The target is an ArsR family transcriptional regulator from Methanosarcinaceae.

Target sequence: MYPIELANPKITGKWEDFFKVLSDETRLRILMLLNQRELCVCEICQILDLPQPKVSRHLAKMRDLDIVRGKKEDQWVFYYLNIADPLFKGIIQQMAENSQHHPLVCKDMEQLAEKESSGTMCARIKDKIGENS

Starting minibinder sequence: GKITRKEIHIYNTAFYRYVYKGNGPSKEEAKELYEILKKKMGEQAEYLNPGYEPLPEDIDITDEEIEEIEREADEIIEEFKKRRKQ

Folding the sequences together gives this model.
Amino acid sequence: MYPIELANPKITGKWEDFFKVLSDETRLRILMLLNQRELCVCEICQILDLPQPKVSRHLAKMRDLDIVRGKKEDQWVFYYLNIADPLFKGIIQQMAENSQHHPLVCKDMEQLAEKESSGTMCARIKDKIGENS
Amino acid sequence: GKITRKEIHIYNTAFYRYVYKGNGPSKEEAKELYEILKKKMGEQAEYLNPGYEPLPEDIDITDEEIEEIEREADEIIEEFKKRRKQ
């Protein structure tokens, strides 16, 4: 028999919100990447191979839920996980450690590792078009 | 004036996909596309930066709108490639 005090609706609601976030494939993939390291918006788009408005939509949603935070440096926004609850951290970590069970997440982790090893993170426009400033 | 939020995403997506993905173009080819898009975007050309801040309105973009943005971005890339081939 559960004590009535342990059935607090707000606590239960927080669990539902967390799992609703994870139930979306794109948001799940973003969270798995950010579990590895902070990333700028362009890096997330590159790794996921998704258009920026789709990624931006999900980042905006997760930021409103305070699950991720962005920090702006010049014109770049770097996102990072903002998950304090040890239960949710544990769930995210377990999913990340078992990414081989999710083909798209597994591919995303391989792409992240490749970009890190090749030093191709966050290229500036000026580097792509050959201009100074 | 100002271009729409949808146009910003279309041009940003086209530039990003052509310049940052795959076997990217030469610096000269990338600059050519950049100048074309910069002219179309005017003062909003800063949004060609692939790290630009997500717009508050982006939370409301539908899957249908995203698909349209992707299709229109691909059309821009294909037209640019076609111009270069004759």
């Amino acid at each position: 028999m559960y004590p009535i005090e342990l059935a607090n609706p707000k606590i239960t609601g927080k669990w539902e919100d967390f799992f609703k976030v994870l139930s979306d494939e794109t948001r799940l993939r973003i969270l798995m990447l950010l579990n590895q390291r902070e990333l700028c918006v362009c890096e997330i788009c590159q790794i996921l191979d998704l258009p920026q408005p789709k990624v931006s939509r999900h980042l905006a949603k997760m930021r409103d839920l305070d699950i991720v935070r962005g920090k702006k440096e010049d014109q770049w926004v770097f996102y990072y996980l903002n998950i304090a609850d040890p239960l949710f951290k544990g769930i995210i970590q377990q999913m990340a450690e078992n990414s081989q069970h999710h083909p798209l997440v597994c591919k995303d982790m391989e792409q992240l590792a490749e970009k890190e090893s090749s030093g191709t993170m966050c290229a500036r426009i000026k580097d792509k078009i050959g201009e100074n400033s | 004036g100002k271009i729409t939020r949808k146009e910003i995403h279309i041009y940003n997506t086209a530039f990003y996909r052509y310049v940052y993905k795959g076997n990217g173009p030469s610096k000269e080819e990338a600059k050519e596309l950049y100048e074309i898009l910069k002219k179309k975007m005017g003062e909003q050309a800063e949004y060609l930066n692939p790290g630009y801040e997500p717009l508050p309105e982006d939370i409301d973009i539908t899957d249908e709108e995203i698909e349209e943005i992707e299709r229109e971005a691909d059309e821009i890339i294909e037209e640019f490639k076609k111009r270069r081939k004759q």

All structures and binding outcomes described here are predictions, with no affinity measurements behind them.

The first mutant is T13S/I59E/I61L. In the starting binder, Thr13 grazes target Pro51 and Pro53, Ile59 rests on target Ala60, and the Ile61 backbone hydrogen-bonds to target Arg57. Predicted binding is greatly improved, and this mutant becomes the working design, the basis for further mutations. Leu61 keeps the hydrogen bond and adds packing against target Pro53, Glu59 reaches target Ala60 and Lys61, and Ser13 brushes target Gln52. Better coverage of the proline and an acid beside the lysine may outweigh repulsion from nearby target Asp64, although no mutation is tested alone.

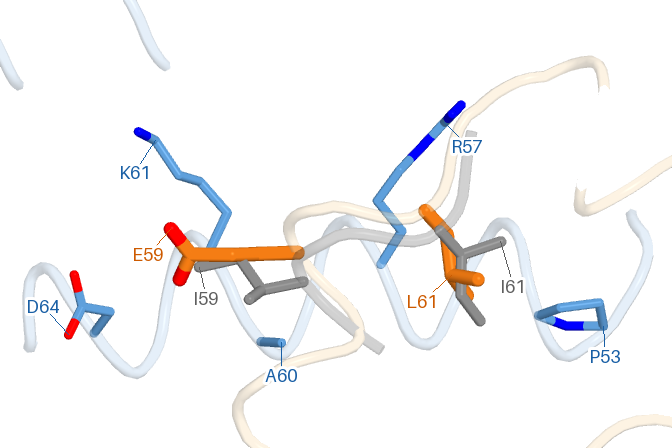
I59E/I61L near target Pro53, Arg57, Ala60, Lys61 and Asp64, with old side chains gray, new ones orange and target residues blue. Throughout, dashed lines are the polar contacts of just the one model drawn; the text counts only contacts that most of the models share.

In S26N/Y34R/E59P, the replaced Ser26 has no stable contact, Tyr34 in helix 2 lies against target Ile125 and Ile129, and Glu59 in helix 3 meets target Ala60 and Lys61. The mutant is far less likely to bind than the working design, by the model. No reliable bound arrangement emerges. Arginine is probably a poor partner for two isoleucines, and proline may distort helix 3.

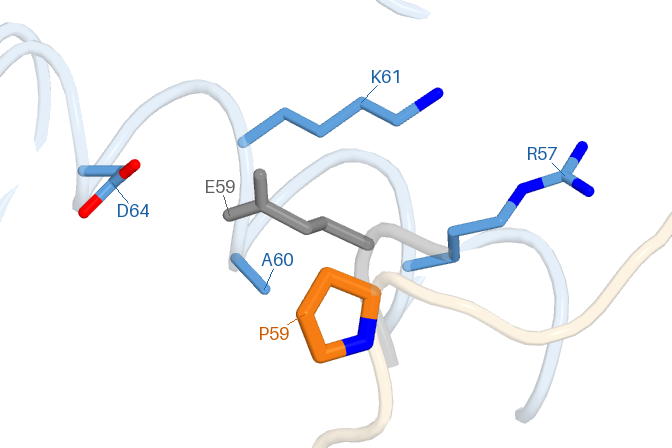
E59P with target Arg57, Ala60, Lys61 and Asp64.

Y20M/E53Y/D58H alters three separate parts of the binder. Tyr20 in helix 1 packs against target Ala123 and Lys128 and hydrogen-bonds to the target backbone at Ala123 and Ile125. Glu53 forms a salt bridge with target Arg63, and Asp58 touches target Ser56. Predicted binding is sharply reduced. Met20 lies along target Arg124, Ile125 and Lys128 without hydrogen bonds, Tyr53 moves to a patch around target Val41, and His58 makes no lasting contact. The new packing apparently cannot replace the lost polar interactions.

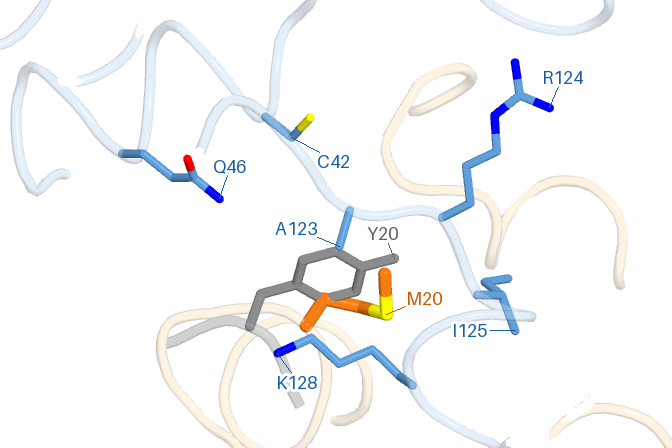
Y20M with target Cys42, Gln46, Ala123, Arg124, Ile125 and Lys128.

K21R/K27L/Y52W replaces Lys21, which pairs with target Asp49; Lys27, which spans target Lys128 to Gly130; and Tyr52, which touches target Val41 and hydrogen-bonds to target Ser56. By the model, this mutant is much less likely to bind. Arg21 preserves the salt bridge, but Leu27 retains only target Ile129, and Trp52 merely skims target Val41 and Gln52. The thinner contacts at binder positions 27 and 52 are the likelier causes.

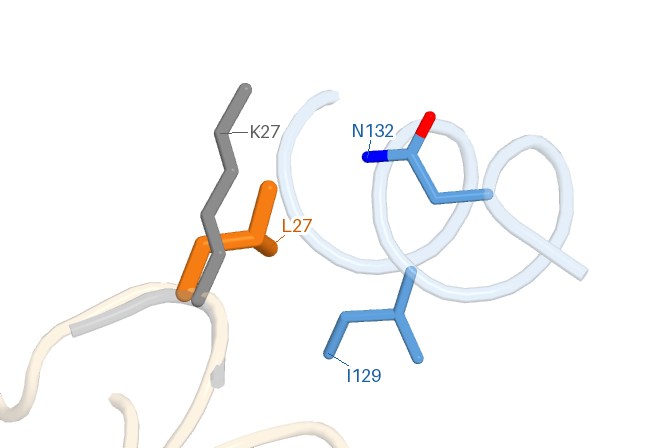
K27L near target Ile129 and Asn132, with the old binder superimposed on the new pose.

The next mutant is K31R/L61Y/I66Y. Lys31 touches target Ile129 and pairs with target Glu131, while Leu61 and Ile66 share target Pro53 and Arg57. Predicted binding is greatly reduced, and the binder cannot be placed with confidence. Two tyrosines may be too bulky for the space that the aliphatic side chains fill around the proline.

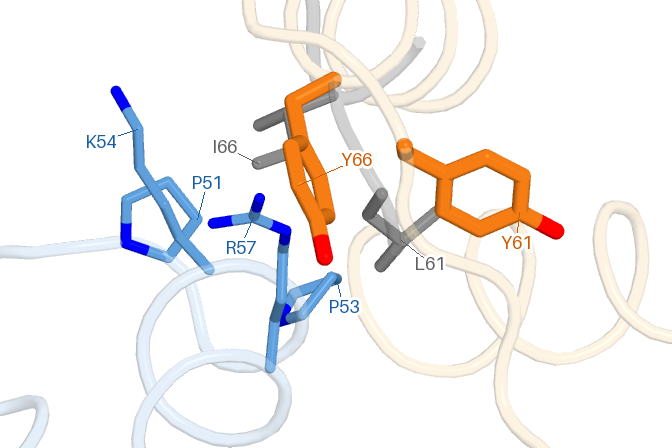
L61Y/I66Y with target Pro51, Pro53, Lys54 and Arg57.

H9Y/Y20I/P56M changes His9, which sits on target Pro53; Tyr20, with its bonds to the target backbone; and Pro56, which lightly touches target Ala60 and Arg63. The mutant is far less likely to bind, by the model, and its position on the target is uncertain. Isoleucine has neither the reach nor the hydroxyl of tyrosine, which plausibly contributes.

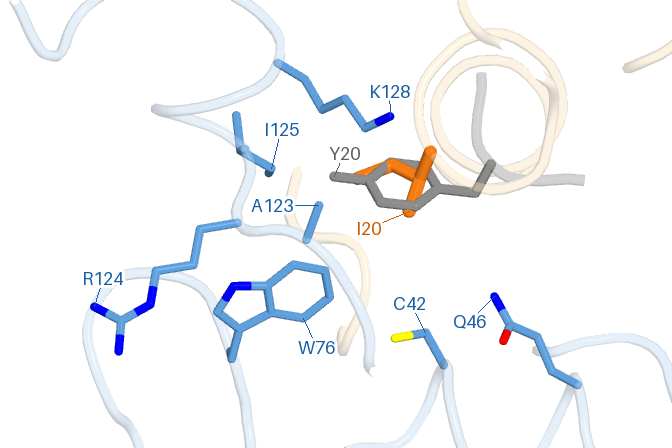
Y20I with target Cys42, Gln46, Trp76, Ala123, Ile125 and Lys128.

In Y20K/K27A/D63L, the original Tyr20 and Lys27 both lean on target Lys128, and Asp63 in helix 4 forms a salt bridge with target Arg57. Predicted binding is strongly reduced, with no dependable complex to inspect. Leucine cannot make the salt bridge, alanine offers little packing surface, and Lys20 may be repelled by target Lys128.

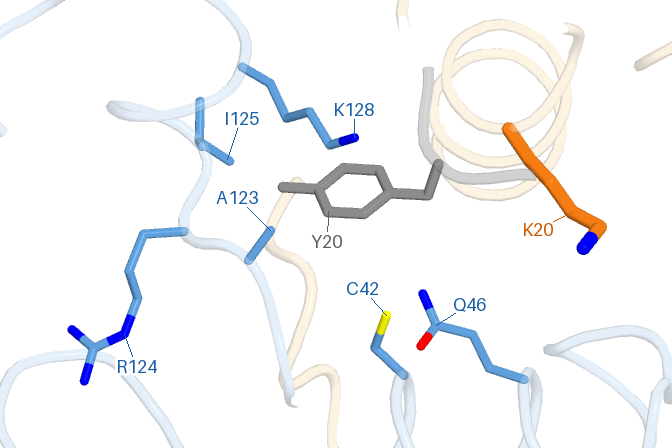
Y20K superimposed on the working design's pose, near target Cys42, Gln46, Ala123, Ile125 and Lys128.

Y16Q/P54Q/L55G affects helix 1 and the central loop that follows helix 2. Tyr16 covers target Cys42, Cys45, Gln46 and Gln52; Pro54 fits against target Ser56, Leu59 and Tyr79; and Leu55 grazes target Ala60 and Arg63. By the model, the mutant is much less likely to bind. Its contacts are unresolved, but flexible, polar glutamines probably replace the two rings poorly, and glycine may loosen the loop.

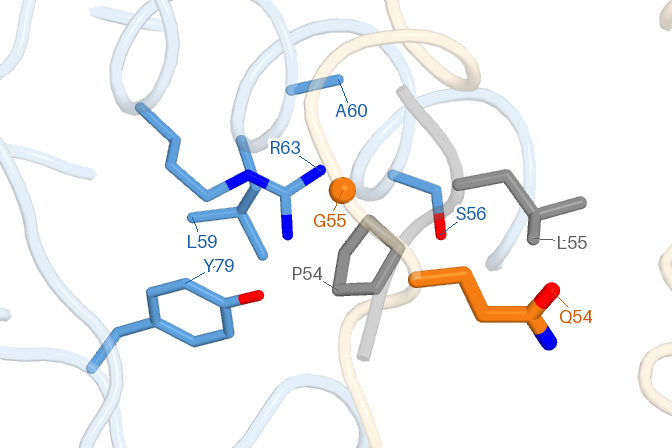
P54Q/L55G superimposed on the working design's pose, near target Ser56, Leu59, Ala60, Arg63 and Tyr79.

N12A/F15Y/D63E replaces Asn12, hydrogen-bonded to target Gln52; Phe15, packed against target Ile125; and Asp63, paired with target Arg57. Predicted binding is greatly reduced. No well-defined complex is available to explain so large an effect from fairly mild changes. A lost hydrogen bond, a hydroxyl near a nonpolar surface and a longer acid could each play a part.

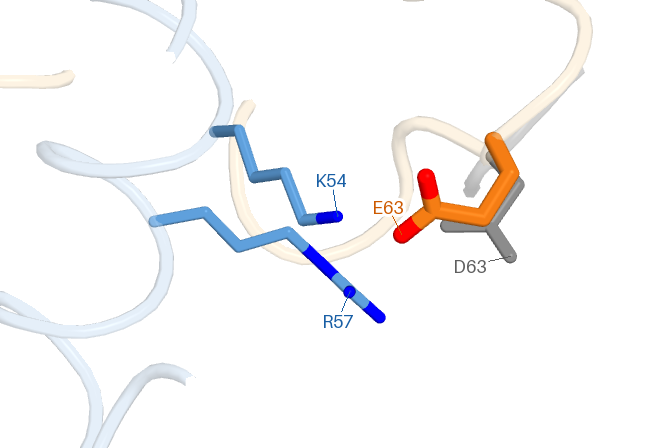
D63E with target Lys54 and Arg57.

In N12R/P50F/I69V, the original Asn12 bonds to target Gln52, and Ile69 touches target Pro53. Pro50 nestles among target Cys42, Trp76 and Ile125 and shares a backbone hydrogen bond with the cysteine. This mutant is far less likely to bind, by the model, and finds no convincing placement. Phenylalanine may overfill the site of Pro50 and reshape the loop, while arginine adds bulk and valine offers less reach.

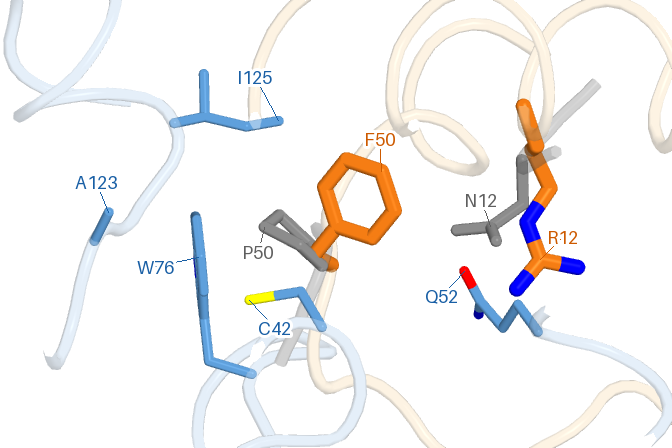
N12R/P50F with target Cys42, Gln52, Trp76, Ala123 and Ile125.

Y20M/K27E/L61I revisits Tyr20, bonded to the target backbone; Lys27, lying along target Lys128 to Gly130; and Leu61, resting on target Pro53. Predicted binding is reduced. Met20 touches target Gln46 and Ile125 without hydrogen bonds, and Glu27 reaches only target Lys128. Ile61 keeps its backbone bond to target Arg57 but lacks the proline contact, as in the starting binder, suggesting that leucine's shape fits better. Any of these losses could contribute.

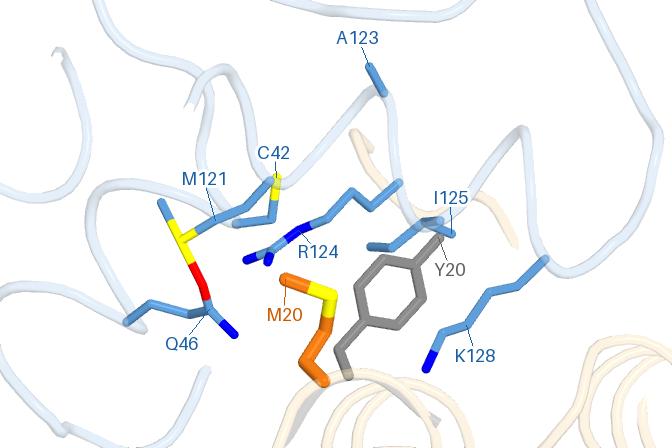
Y20M with target Cys42, Gln46, Met121, Ala123, Ile125 and Lys128.

Y20E/S26K/D58E changes the hydrogen-bonding Tyr20 together with Ser26, which has no regular partner, and Asp58, which meets target Ser56. By the model, the mutant is much less likely to bind. The bound geometry is uncertain, but the Glu20 side chain lacks the ring and cannot donate a hydrogen bond to a backbone carbonyl. Its charge may not compensate, even near target Lys128.

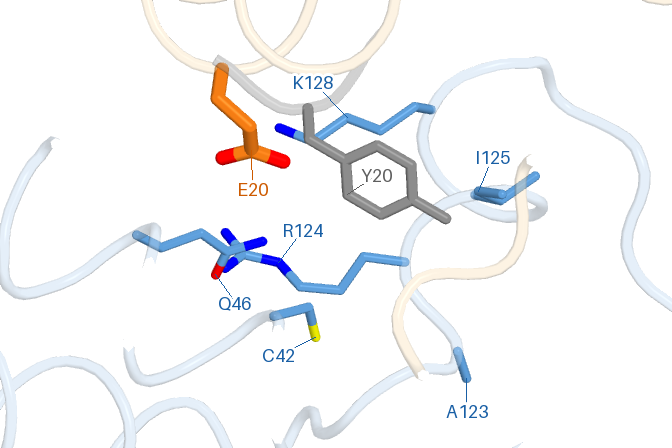
Y20E with target Cys42, Gln46, Ala123, Arg124, Ile125 and Lys128.

E53D/I66Y/E70L replaces Glu53, the salt-bridge partner of target Arg63, and two helix 4 residues: Ile66, against target Pro53, Lys54 and Arg57, and binder Glu70, against target Pro51 and Pro53. Predicted binding is sharply reduced, and no contacts can be assigned reliably. Aspartate may fall short of target Arg63, and Tyr66 may again crowd target Pro53.

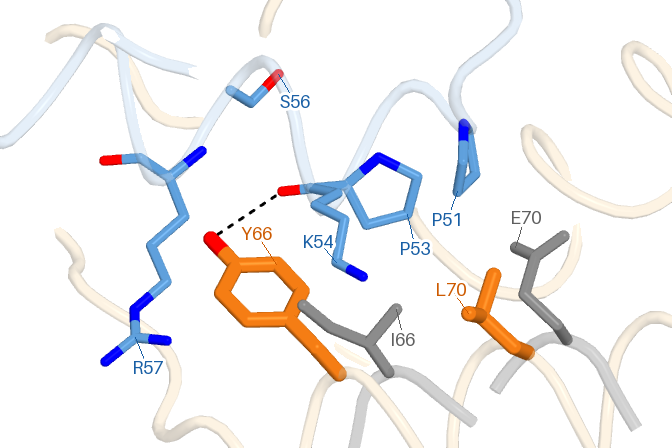
I66Y/E70L with target Pro51, Pro53, Lys54, Ser56 and Arg57.

In A30M/K31N/Y52N, the original Ala30 brushes target Lys128 and Ile129, binder Lys31 pairs with target Glu131, and Tyr52 engages target Val41 and Ser56. The mutant is far less likely to bind, by the model. Met30 packs against target Ile129, but Asn31 trades the salt bridge for a hydrogen bond to the backbone of target Gly130, and Asn52 makes only glancing contacts around target Val41 and Trp76. Since tryptophan also sits loosely at binder position 52, tyrosine's particular shape and hydroxyl may matter more than size.

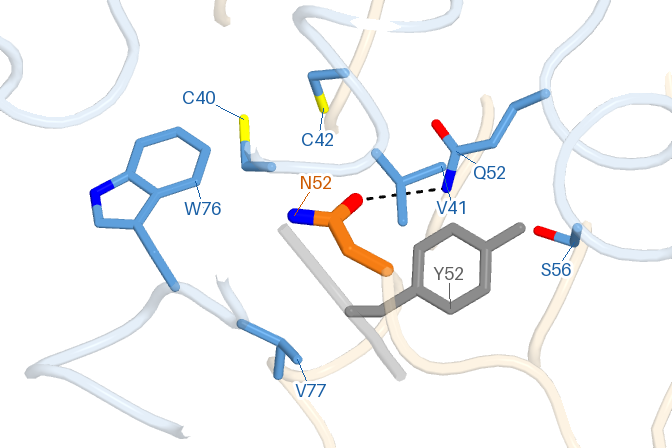
Y52N with target Val41, Cys42, Gln52, Ser56, Trp76 and Val77.

N23E/D60N/K85S changes Asn23 in a loop, Asp60 in helix 3 and Lys85 in helix 4, none of which consistently touches the target. Predicted binding is improved, and the mutant becomes the working design. The new residues also lack stable contacts. Elsewhere, binder Ala30 gains packing against target Ile129 and binder Asn49 bonds to target Gln52, while binder His9 and Asn12 lose contacts. These shifts do not clearly explain the gain, which may arise indirectly through charge or conformation.

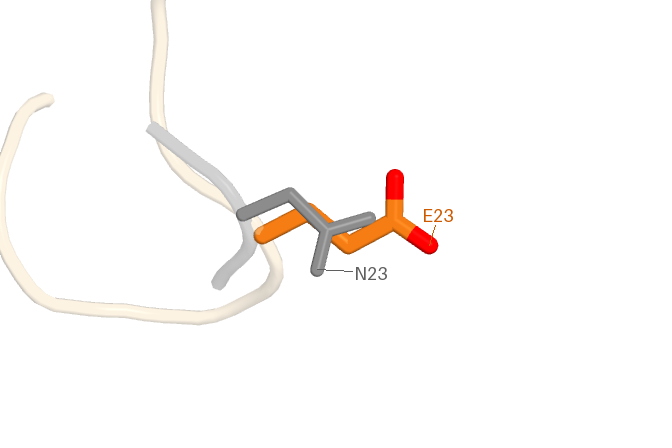
N23E, with no target residue near enough to be drawn.

Y52H/I66Q/I69F replaces Tyr52, now packed against target Val41, Gln52 and Ser56, and the two helix 4 isoleucines that rest on target Pro53. By the model, this mutant is much less likely to bind than the new working design. It yields no trustworthy pose. Polar glutamine and bulky phenylalanine probably disturb the fit around the proline, and histidine may cover less surface than tyrosine.

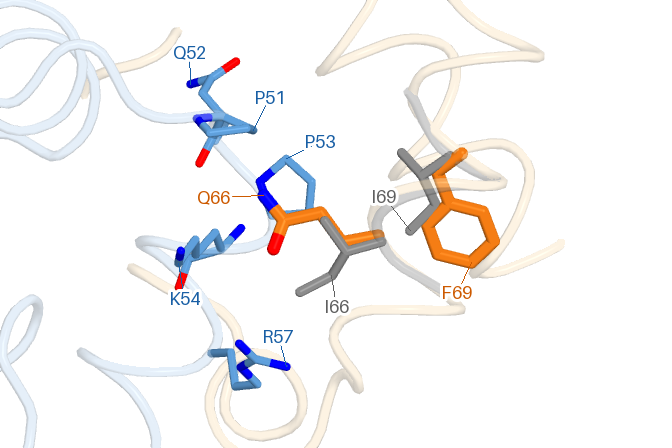
I66Q/I69F superimposed on the working design's pose, near target Pro51, Gln52, Pro53, Lys54 and Arg57.

F15L/R17K/N49D changes Phe15, which lies on target Ile125; Arg17, which has no stable partner; and Asn49, bonded to target Gln52. Predicted binding is essentially unchanged, and the mutations are not carried forward. Leu15 still covers target Ile125, and binder Asp49 hydrogen-bonds to target Trp76 instead. Both interactions appear to find comparable substitutes.

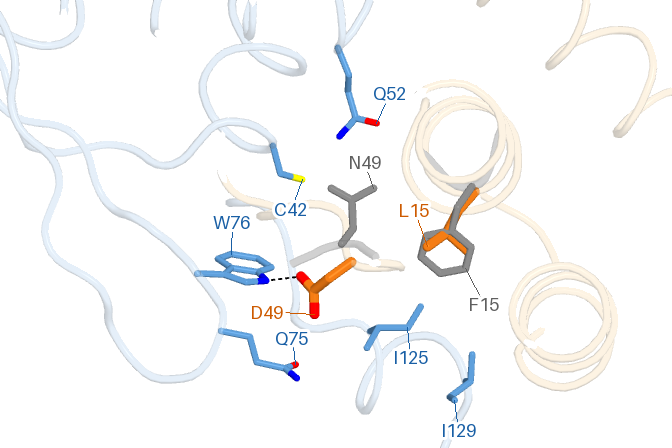
F15L/N49D with target Cys42, Gln52, Gln75, Trp76, Ile125 and Ile129.

G24N/N49D/E79A alters Asn49, the partner of target Gln52, along with Gly24 in a loop and Glu79 in helix 4, neither of which holds a target contact. Predicted binding is reduced. Binder Asp49 again bonds to target Trp76 and also packs against it and target Ile125, so its contacts do not explain the decline. Because N49D is tolerated in the preceding combination, losing the flexible glycine or the helix charge may be responsible.

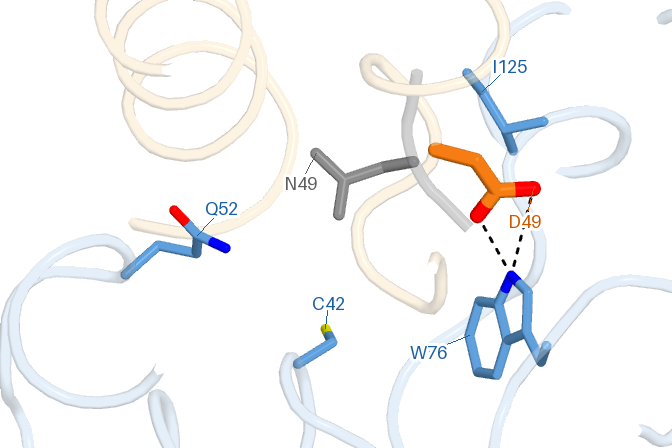
N49D with target Cys42, Gln52, Trp76 and Ile125.

The best design overall carries T13S/N23E/I59E/D60N/I61L/K85S. By the model, it is far more likely to bind than the starting binder, and its interface is predicted with confidence.

Final sequence: GKITRKEIHIYNSAFYRYVYKGEGPSKEEAKELYEILKKKMGEQAEYLNPGYEPLPEDENLTDEEIEEIEREADEIIEEFKKRRSQ

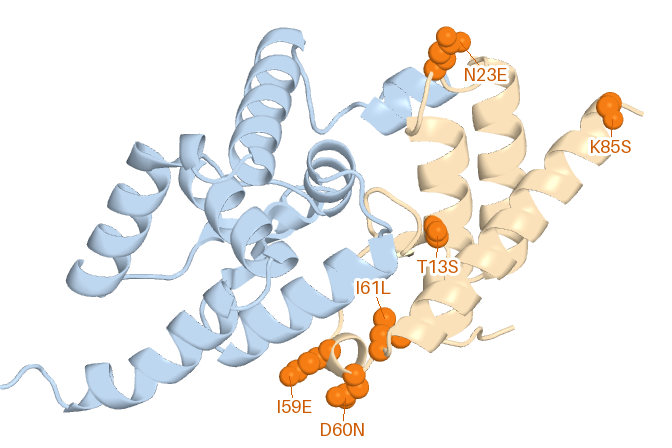
The final complex, with the target pale blue, the binder pale orange and side chains that differ from the start as orange spheres.

The predictions favor a binder that engages three regions of this target, although preferences at single positions are inferred from combined mutations. Around target Pro53, they favor aliphatic side chains: leucine at binder position 61 and isoleucines at 66 and 69. Along target Ile125 to Ile129, they favor binder Tyr20, which both packs and hydrogen-bonds to the backbone, supported by binder Lys27, Lys31, Tyr34 and either phenylalanine or leucine at position 15. Around target Val41, Cys42, Ser56 and Trp76, they favor the rings of binder Tyr16, Pro50, Tyr52 and Pro54, with asparagine or aspartate tolerated at position 49. Complementary charges border these patches, pairing binder Lys21, Glu59 and Asp63 with target Asp49, Lys61 and Arg57, respectively.

The predictions disfavor mutants that replace the interface tyrosines or the prolines at binder positions 50 and 54, place aromatic or polar side chains in the aliphatic cluster, or alter the acids at binder positions 53, 58 and 63, even conservatively. They favor keeping these contacts intact while varying positions outside the interface, where mutations may still move predicted binding in either direction.